# Fitting an antibody to a mixed surface on an HPt domain

A site that mixes oily and charged side chains poses a chemical problem: a binder must cover the nonpolar surface while compensating any charge it strips of water. Here the site belonged to an HPt domain-containing protein from Flavobacteriaceae, and the binder was an antibody Fv. Nothing was measured; all structures and outcomes came from computational prediction.

Target: MEQPNLNYVHKLADGNTEFLNQFISIIKSEFPEENETYINAVNAKDNKASAEIVHKLKHKFNILGLEKAYGLAVTYEEQLLKGTYDLHTEFKLILEKITTYLKTI

Starting antibody: VH: EVQLVQSGAEVKKPGESLRISCKGSGYDFAGYFIEWVRQMPGKGLEWMGDIYSERNVITYSPSFQGHVTISADKSISTAYLQWSSLKASDTAMYYCARMNRNYPLPFEYWGQGTLVTVSS VL: DIVMTQTPLSLPVTPGEPASISCKSSQSLFFEMLGLEFFTWYLQKPGQSPQLLIYWGSNRASGVPDRFSGSGSGTDFTLKISRVEAEDVGVYYCQNNLIWLTTFGQGTKLEIK

Predicted structure:
């Protein structure tokens, strides 16, 4: 089972600690709003809005080292454009894992 | 000045083991990723994986996972690429590379390459 | 995986003429959090290691002549050489830097005809 981590962020920072801290701060600032946007879009059954926010969230999965979650999000984005929400429960569990992780950093 | 110096060319037979090296100088070696790139004869560039030796973070391209081993000895500022059993298809030029901290992710510094030839 | 597709694969050019190389990615390379295109061009001259030409879509690396320019966004990127010189011969590669599994285009071989 993959776990969120900061390995990608460290690669992007390449030893620049000021950049690293700023980048982590941006992730912690943006993710809760994106999470809420996802829930609202799915509750409204807004296919386009749901796909758009999943597109943003998959990049956070990549940044947080969640390779399998990224792949699931690619599939889910395509399904949402067609009005299929079958991956919602699994996607929500990933978001909860990230929420918990961000509290630890 | 940042430099990456790779070990010399190798001629090997299928089934033999091999370890090639990339020695970094002019910077804090352990604090930067070292990237490995393969170029088969007459072909393009393929990313193989990387290592961040300070935290021992090693990542492989799926195409190379299980086929090569990436490692480093940070006490001598050296990264390694290793095969336990070479195949003829491993014949290629192998480069190591490093990012520039001011615009990370592009590979600005490249070693001179190590030509590995595997033939019977 | 992000597939990088270069065109043309072979580019014969008369010295002094312009050259243009296209690279298309299978997914957008725009990194929204920083507002940057995570896209790179390299030149590999005959017998040499690759060298960085353009980073973040359009920024010339140190020492790269101003006849080289990068443009584009999202999935479509272009490298232009305003006046090709003999020293520009080699293979040009594009690269995706958006995801950890970084991938290269197939290469465009620029030759003097």
């Amino acid at each position: 089972m993959e776990q969120p981590n900061l390995n990608y962020v460290h690669k992007l920072a390449d030893g620049n600690t000021e950049f690293l801290n700023q980048f982590i701060s941006i992730i912690k600032s943006e993710f809760p709003e994106e999470n809420e946007t996802y829930i609202n879009a799915v509750n409204a059954k807004d296919n386009k809005a749901s796909a758009e926010i999943v597109h943003k969230l998959k990049h956070k999965f990549n940044i947080l080292g969640l390779e399998k979650a990224y792949g699931l999000a690619v599939t889910y984005e395509e399904q949402l454009l067609k009005g299929t929400y079958d991956l919602h429960t699994e996607f929500k569990l990933i978001l909860e894992k990230i929420t918990t992780y961000l509290k630890t950093i | 000045e940042v430099q990456l110096v790779q070990s010399g060319a190798e001629v090997k037979k299928p089934g033999e083991s091999l370890r090639i090296s990339c020695k970094g100088s002019g910077y804090d070696f352990a604090g930067y990723f070292i990237e490995w790139v393969r170029q088969m004869p007459g072909k393009g560039l393929e990313w193989m994986g990387d290592i961040y030796s300070e935290r021992n973070v090693i990542t492989y391209s799926p195409s190379f996972q299980g086929h090569v081993t990436i490692s480093a000895d940070k006490s001598i500022s050296t990264a390694y690429l290793q095969w336990s059993s070479l195949k003829a298809s491993d014949t290629a030029m192998y480069y190591c590379a490093r990012m520039n901290r001011n615009y990370p992710l592009p590979f600005e510094y490249w070693g001179q390459g190590t030509l590995v030839t595997v033939s019977s | 995986d992000i597939v990088m597709t270069q065109t043309p694969l072979s580019l014969p050019v008369t010295p002094g003429e312009p050259a243009s190389i296209s690279c298309k990615s299978s997914q957008s390379l725009f990194f929204e959090m920083l507002g940057l295109e995570f896209f790179t061009w390299y030149l590999q001259k005959p017998g040499q290691s690759p060298q960085l030409l353009i980073y973040w879509g359009s920024n010339r690396a140190s020492g790269v002549p101003d006849r080289f320019s990068g443009s584009g966004s999202g999935t479509d990127f272009t490298l232009k050489i305003s006046r090709v010189e003999a020293e520009d011969v080699g293979v040009y590669y594009c690269q995706n830097n958006l995801i950890w599994l970084t991938t290269f285009g197939q290469g465009t071989k620029l030759e003097i005809k």

Antibody residues carry HC or LC for the heavy or light chain, and unprefixed residues belong to the target. Numbering is sequential along each chain. In each round, a script edited the best design so far, called the parent sequence.

## The light chain against the target helices

Round 1 made LC F31N in CDR-L1, where the phenylalanine lay against Leu12, Phe23 and Ile63. Once this edit was introduced, the antibody became a weaker binder in the prediction. The variant could not be placed reliably on the target, but a small polar amide was probably a poor substitute for a ring among nonpolar neighbours.

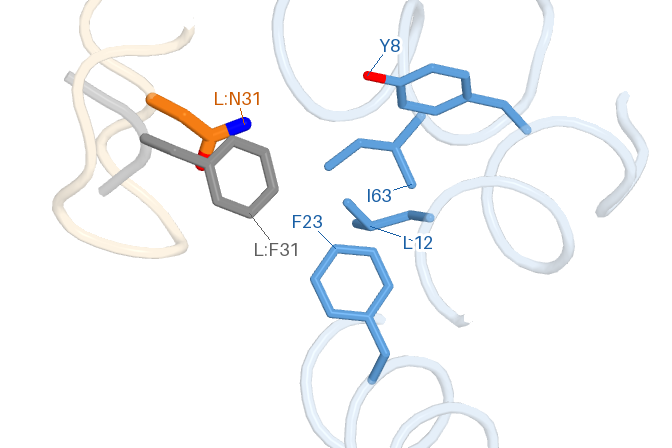
LC F31N beside Tyr8, Leu12, Phe23 and Ile63, with the old side chain gray, the new one orange and target residues blue. These views use one predicted model apiece and draw its polar contacts as dashes; the text counts only contacts that most of the models share.

Round 2 tried LC I99T in CDR-L3, whose isoleucine touched Asn62 and Tyr70. The target was predicted to find this variant an essentially unchanged partner, and the edit was not kept. Threonine retained Asn62 but lost Tyr70, while some contacts elsewhere with Asn7 and Lys11 lapsed. The full bulk of isoleucine seemed unnecessary.

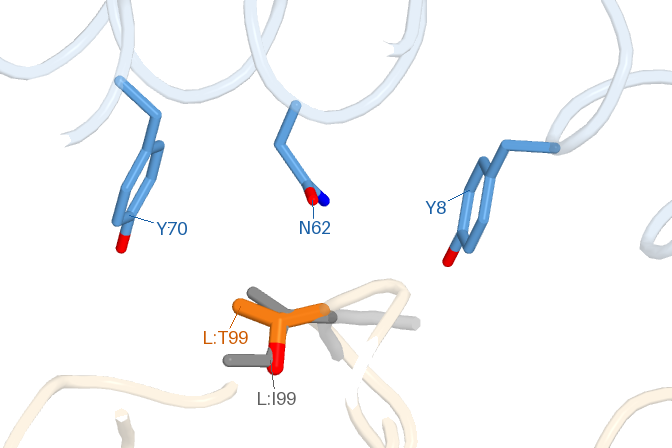
LC I99T with Tyr8, Asn62 and Tyr70.

## Around the Asp14 loop

Round 3 combined HC Y32H in CDR-H1 with LC L101N in CDR-L3. The tyrosine rested against Asp14, whereas the leucine had no consistent target contact. Compared with the parent sequence, predicted binding was judged better, and both edits were carried forward. The histidine hydrogen-bonded to the side chain and backbone of Asp14, HC Arg101 stopped leaning on that residue, and the asparagine found no lasting partner. The new bonds offered a plausible explanation, but neither edit was tested alone.

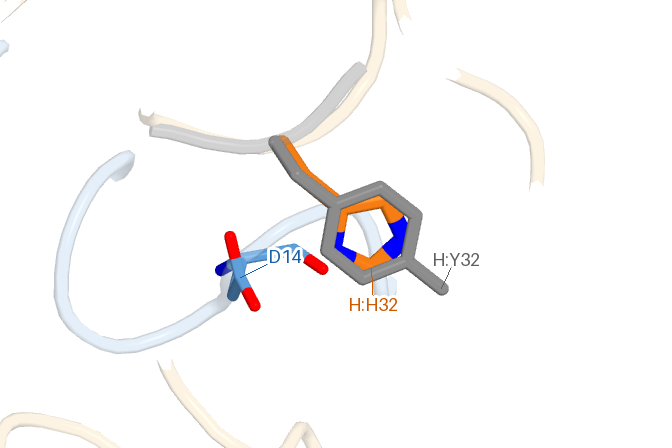
HC Y32H beside Asp14.

Round 4 introduced HC G31V at the neighbouring glycine, which only grazed Asp14 and Gly15. The variant was expected to bind about as well as the parent sequence, which stayed in place. Valine settled against Gly15 and formed a hydrogen bond between the two backbones. Such a bond may merely replace one with water, leaving little net gain.

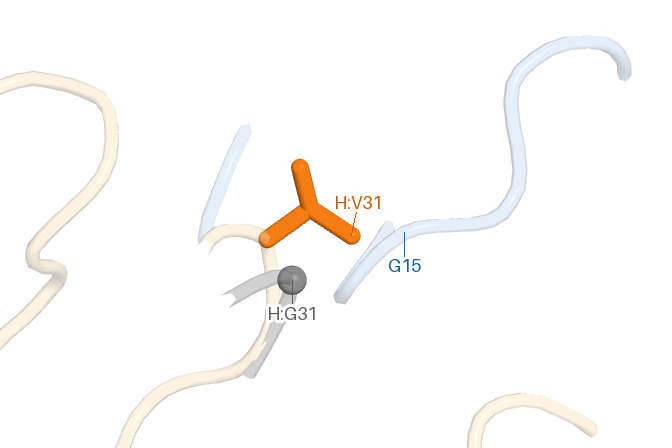
HC G31V beside Gly15.

## Around Asn62 and the Asn7 to Lys11 stretch

Round 5 made LC I99N, at an isoleucine now touching Tyr70. With this edit, the antibody became a weaker predicted binder. Asparagine only brushed Asn62, although HC Phe33 gained contact with His10. Since threonine had lost Tyr70 without penalty, the likelier issue was shape: isoleucine and threonine both branch at the beta carbon, which may help to set this loop.

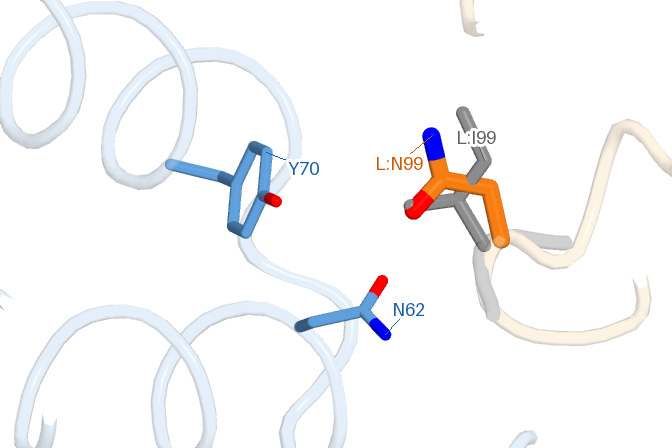
LC I99N with Asn62 and Tyr70.

Round 6 tested HC R55W in CDR-H2, where arginine lay alongside His10. The target was predicted to find the edited antibody a looser partner. Tryptophan also met His10, and HC Arg101 gained a hydrogen bond to the Asp14 backbone, so the contacts did not explain the decline.

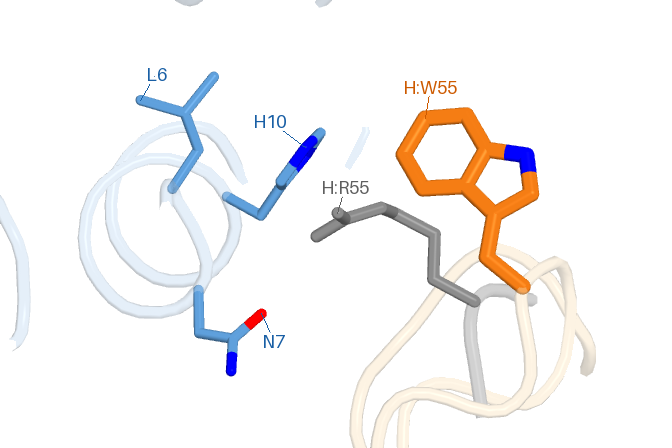
HC R55W with Leu6, Asn7 and His10.

Round 7 made HC F33K in CDR-H1. The phenylalanine leaned on Lys11 and hydrogen-bonded through its backbone to Asp14. Against the parent sequence, computed binding was judged far worse. No dependable bound arrangement emerged. The edit probably both removed a cover from the hydrocarbon stem of Lys11 and placed a repelling positive charge beside it.

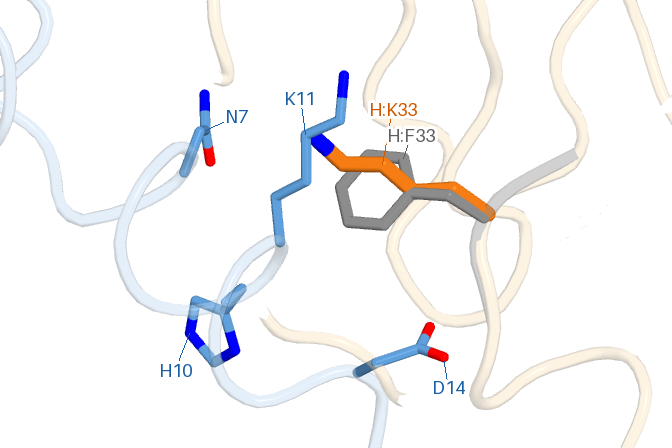
HC F33K laid onto the earlier design's pose, with Asn7, His10, Lys11 and Asp14.

Round 8 introduced LC W100Y in CDR-L3, where tryptophan contacted Asn7, Tyr8 and Lys11. The variant was expected to bind far more tightly than the parent sequence, and replaced it. Tyrosine kept the same partners. Elsewhere, HC Phe33 reached His10 and HC Arg101 engaged Gly15 and the Asp14 backbone, while HC Val57 withdrew from Asn7 and LC Ile99 from Tyr70. The smaller ring may have let the heavy chain seat better.

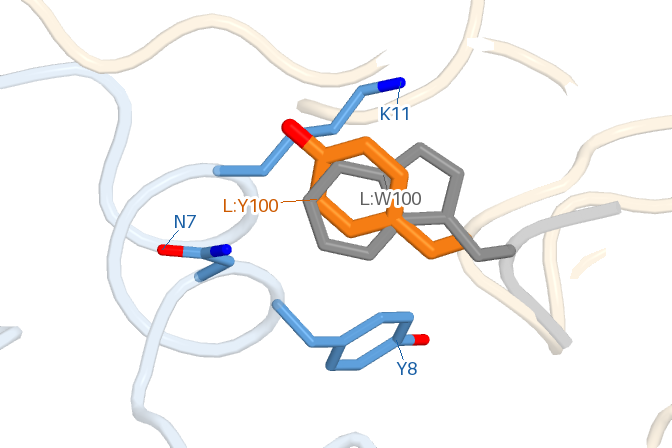
LC W100Y with Asn7, Tyr8 and Lys11.

Round 9 paired HC H32V with LC Y100I. The histidine hydrogen-bonded to Asp14, and the tyrosine spanned Asn7, Tyr8 and Lys11. Once both edits were introduced, modelled binding became far weaker. Valine scarcely reached Asp14, isoleucine kept only Tyr8, and HC Phe33 and HC Arg101 lost contacts along the Asp14 loop. These aliphatic side chains offered neither hydrogen bonds nor a broad ring, a likely cost that could not be divided between the edits.

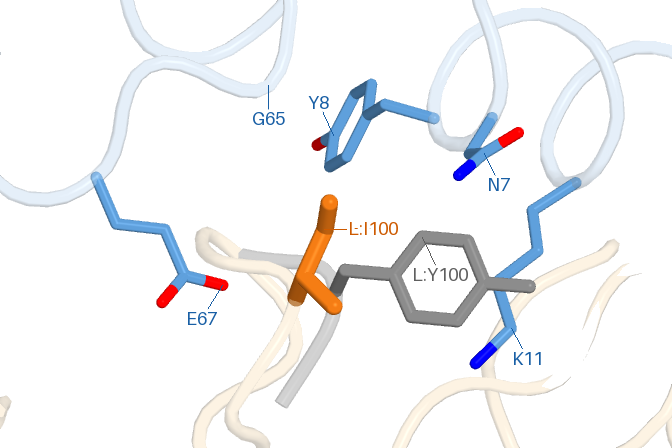
LC Y100I with Asn7, Tyr8, Lys11, Gly65 and Glu67.

## Charged and polar parts of the site

Round 10 tried HC R101Y in CDR-H3. The arginine hydrogen-bonded to the Asp14 backbone and lay along Gly15 and Asn16. The target was predicted to find this an equivalent partner, so arginine stayed. Tyrosine touched and hydrogen-bonded to Asn16, while other contacts came and went across the interface. The gains and losses may have cancelled.

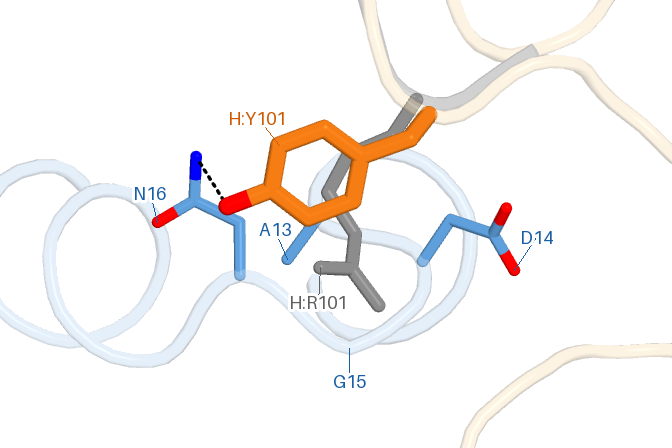
HC R101Y with Ala13, Asp14, Gly15 and Asn16.

Round 11 made LC E32S in CDR-L1, where glutamate only skimmed Lys56 and His59. Predicted binding was judged equivalent to that of the parent sequence, which was retained. Serine made no persistent contact, suggesting that the glutamate had contributed little despite the nearby lysine.

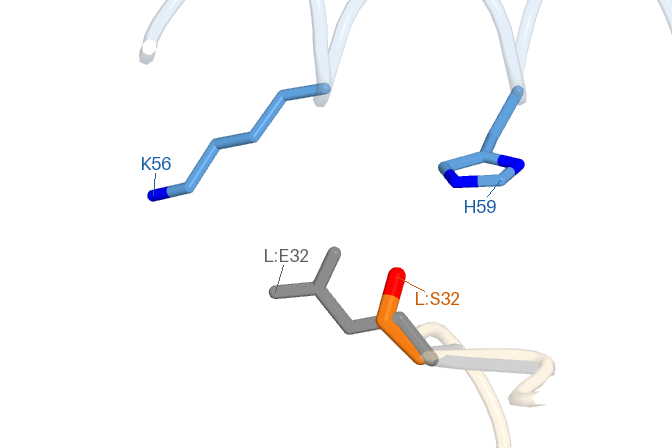
LC E32S with Lys56 and His59.

Round 12 introduced HC D50Y in CDR-H2, replacing an aspartate that formed a salt bridge with Lys11. The variant was expected to bind far less tightly than the parent sequence. Tyrosine still touched Lys11, but the bridge was gone, and HC Arg101 slipped away from Gly15 and Asn16. Crowding the lysine with a bulky ring while removing a countercharge was the likely cause.

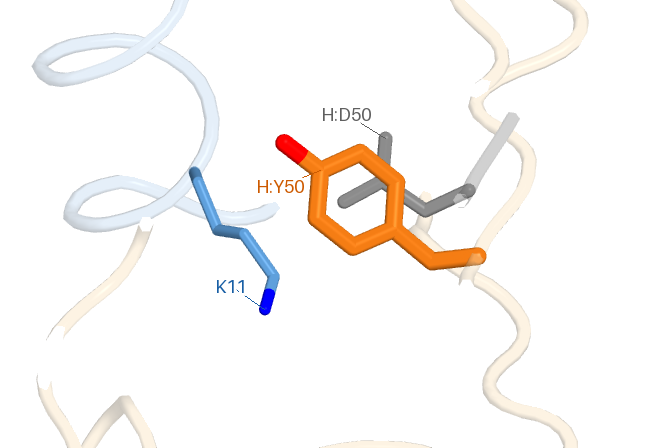
HC D50Y beside Lys11.

Round 13 made HC V57I, also in CDR-H2, where valine fell almost short of Asn7. With this edit, the antibody became a tighter predicted binder and the new parent sequence. Isoleucine reached both Asn7 and His10, although LC Asn97 lost a backbone hydrogen bond to Tyr8. The extra carbon probably filled a small gap against the helix.

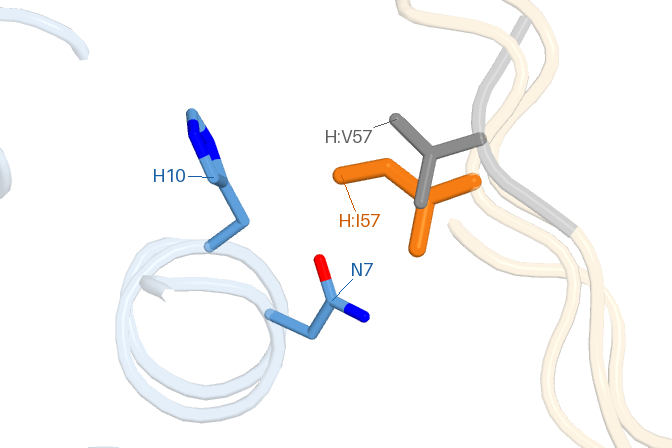
HC V57I with Asn7 and His10.

## The nonpolar patch and the interface rim

Round 14 combined HC R101Y with LC F31H. The arginine lay along the Asp14 loop, and the phenylalanine sat among Tyr8, Leu12, Phe23 and Ile63. The target was predicted to find this variant a looser partner. The tyrosine only grazed Asp14, and the histidine retained just Ile63. A polar ring plausibly suited the patch poorly, echoing round 1, though this round alone could not separate the edits.

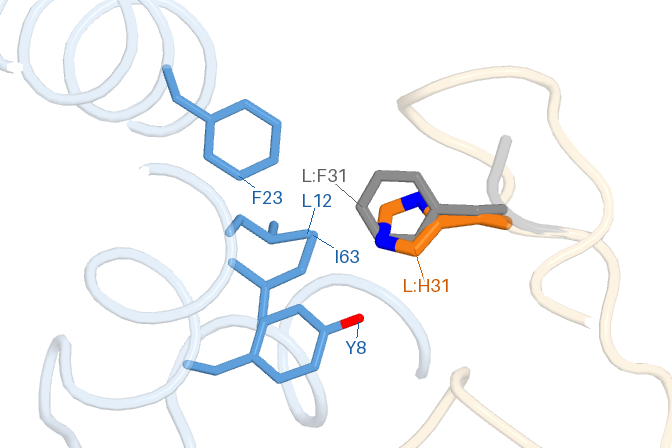
LC F31H with Tyr8, Leu12, Phe23 and Ile63.

Round 15 applied HC R101Y alone, again replacing the arginine that contacted Asp14, Gly15 and Asn16. Computed binding was judged equivalent to that of the parent sequence, and the edit was set aside. Tyrosine held no stable contact, while HC His32 gained a hydrogen bond to the Asp14 backbone. The arginine thus seemed replaceable, pointing to LC F31H as the liability in round 14.

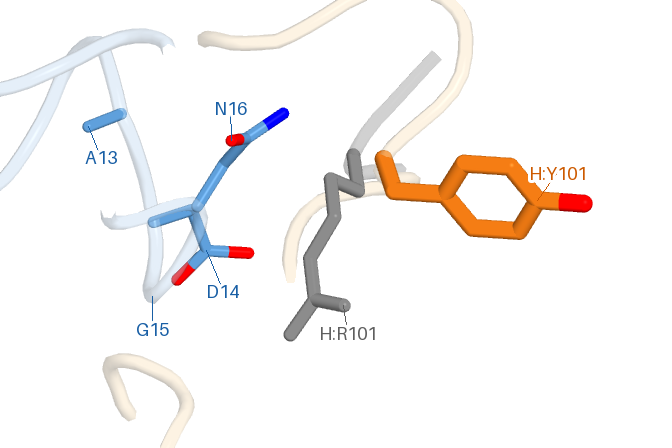
HC R101Y beside Ala13, Asp14, Gly15 and Asn16.

Round 16 repeated LC I99T, with the isoleucine now resting on Asn62. The variant was expected to bind as well as the parent sequence and was not adopted. Threonine made only glancing contact with Tyr8 and Asn62, again suggesting that branching mattered more here than direct contact.

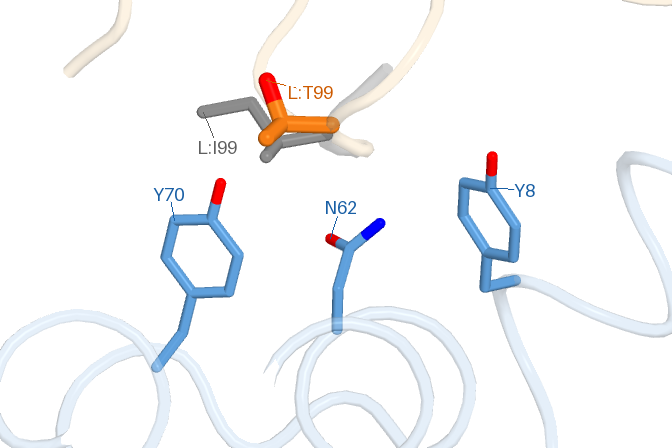
LC I99T beside Tyr8, Asn62 and Tyr70.

Round 17 made LC N101R, at an asparagine with no regular target partner. Once it was introduced, predicted binding became neither tighter nor weaker, and asparagine stayed. Arginine reached Glu67 and formed a salt bridge, whose benefit was perhaps offset by displacing water and restraining a flexible side chain.

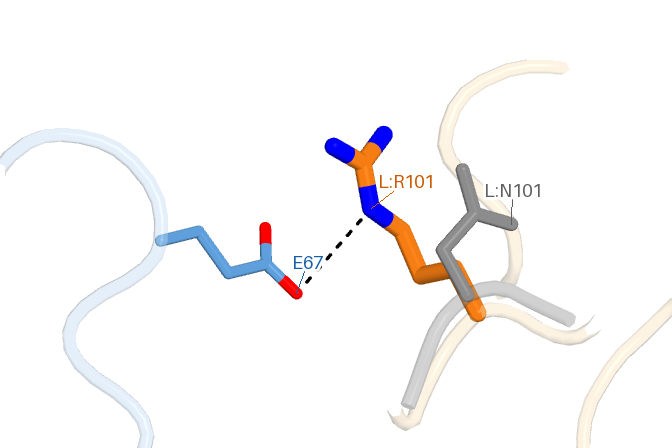
LC N101R beside Glu67.

## The whole interface

The best design came from round 13 and carried HC Y32H, HC V57I, LC W100Y and LC L101N. It was predicted to bind far better than the starting antibody, with a confidently modelled interface.

Final antibody: VH: EVQLVQSGAEVKKPGESLRISCKGSGYDFAGHFIEWVRQMPGKGLEWMGDIYSERNIITYSPSFQGHVTISADKSISTAYLQWSSLKASDTAMYYCARMNRNYPLPFEYWGQGTLVTVSS VL: DIVMTQTPLSLPVTPGEPASISCKSSQSLFFEMLGLEFFTWYLQKPGQSPQLLIYWGSNRASGVPDRFSGSGSGTDFTLKISRVEAEDVGVYYCQNNLIYNTTFGQGTKLEIK

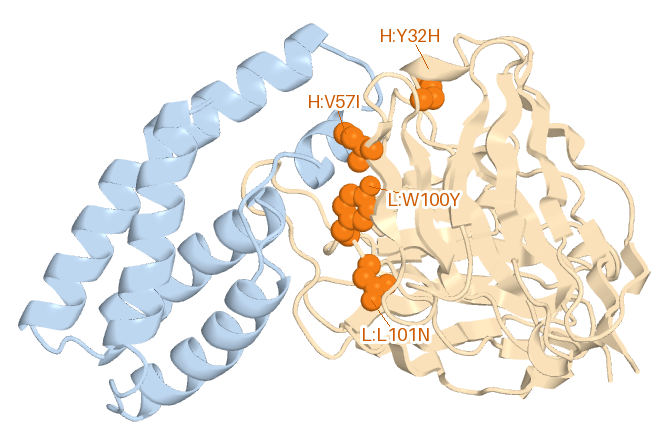
The final complex, with the target pale blue, the binder pale orange and side chains differing from the start as orange spheres.

The predictions favored surrounding Lys11 with acids for its charge and rings for its stem: HC Asp50 and the unedited HC Glu35, together with HC Phe33 and LC Tyr100, where tyrosine outdid tryptophan. They favored a nonpolar aromatic at LC position 31 against Leu12, Phe23 and Ile63, and HC Ile57 and HC Arg55 beside His10. A beta-branched residue suited LC position 99. Hydrogen bonding from HC His32 to Asp14 looked useful, although its contribution was never isolated.

The predictions disfavored polar residues in the nonpolar patch, a positive charge beside Lys11, and a bulky neutral ring in place of its acidic partner. Extra polar contacts at the rim, to Gly15, Asn16 or Glu67, brought no clear computed gain.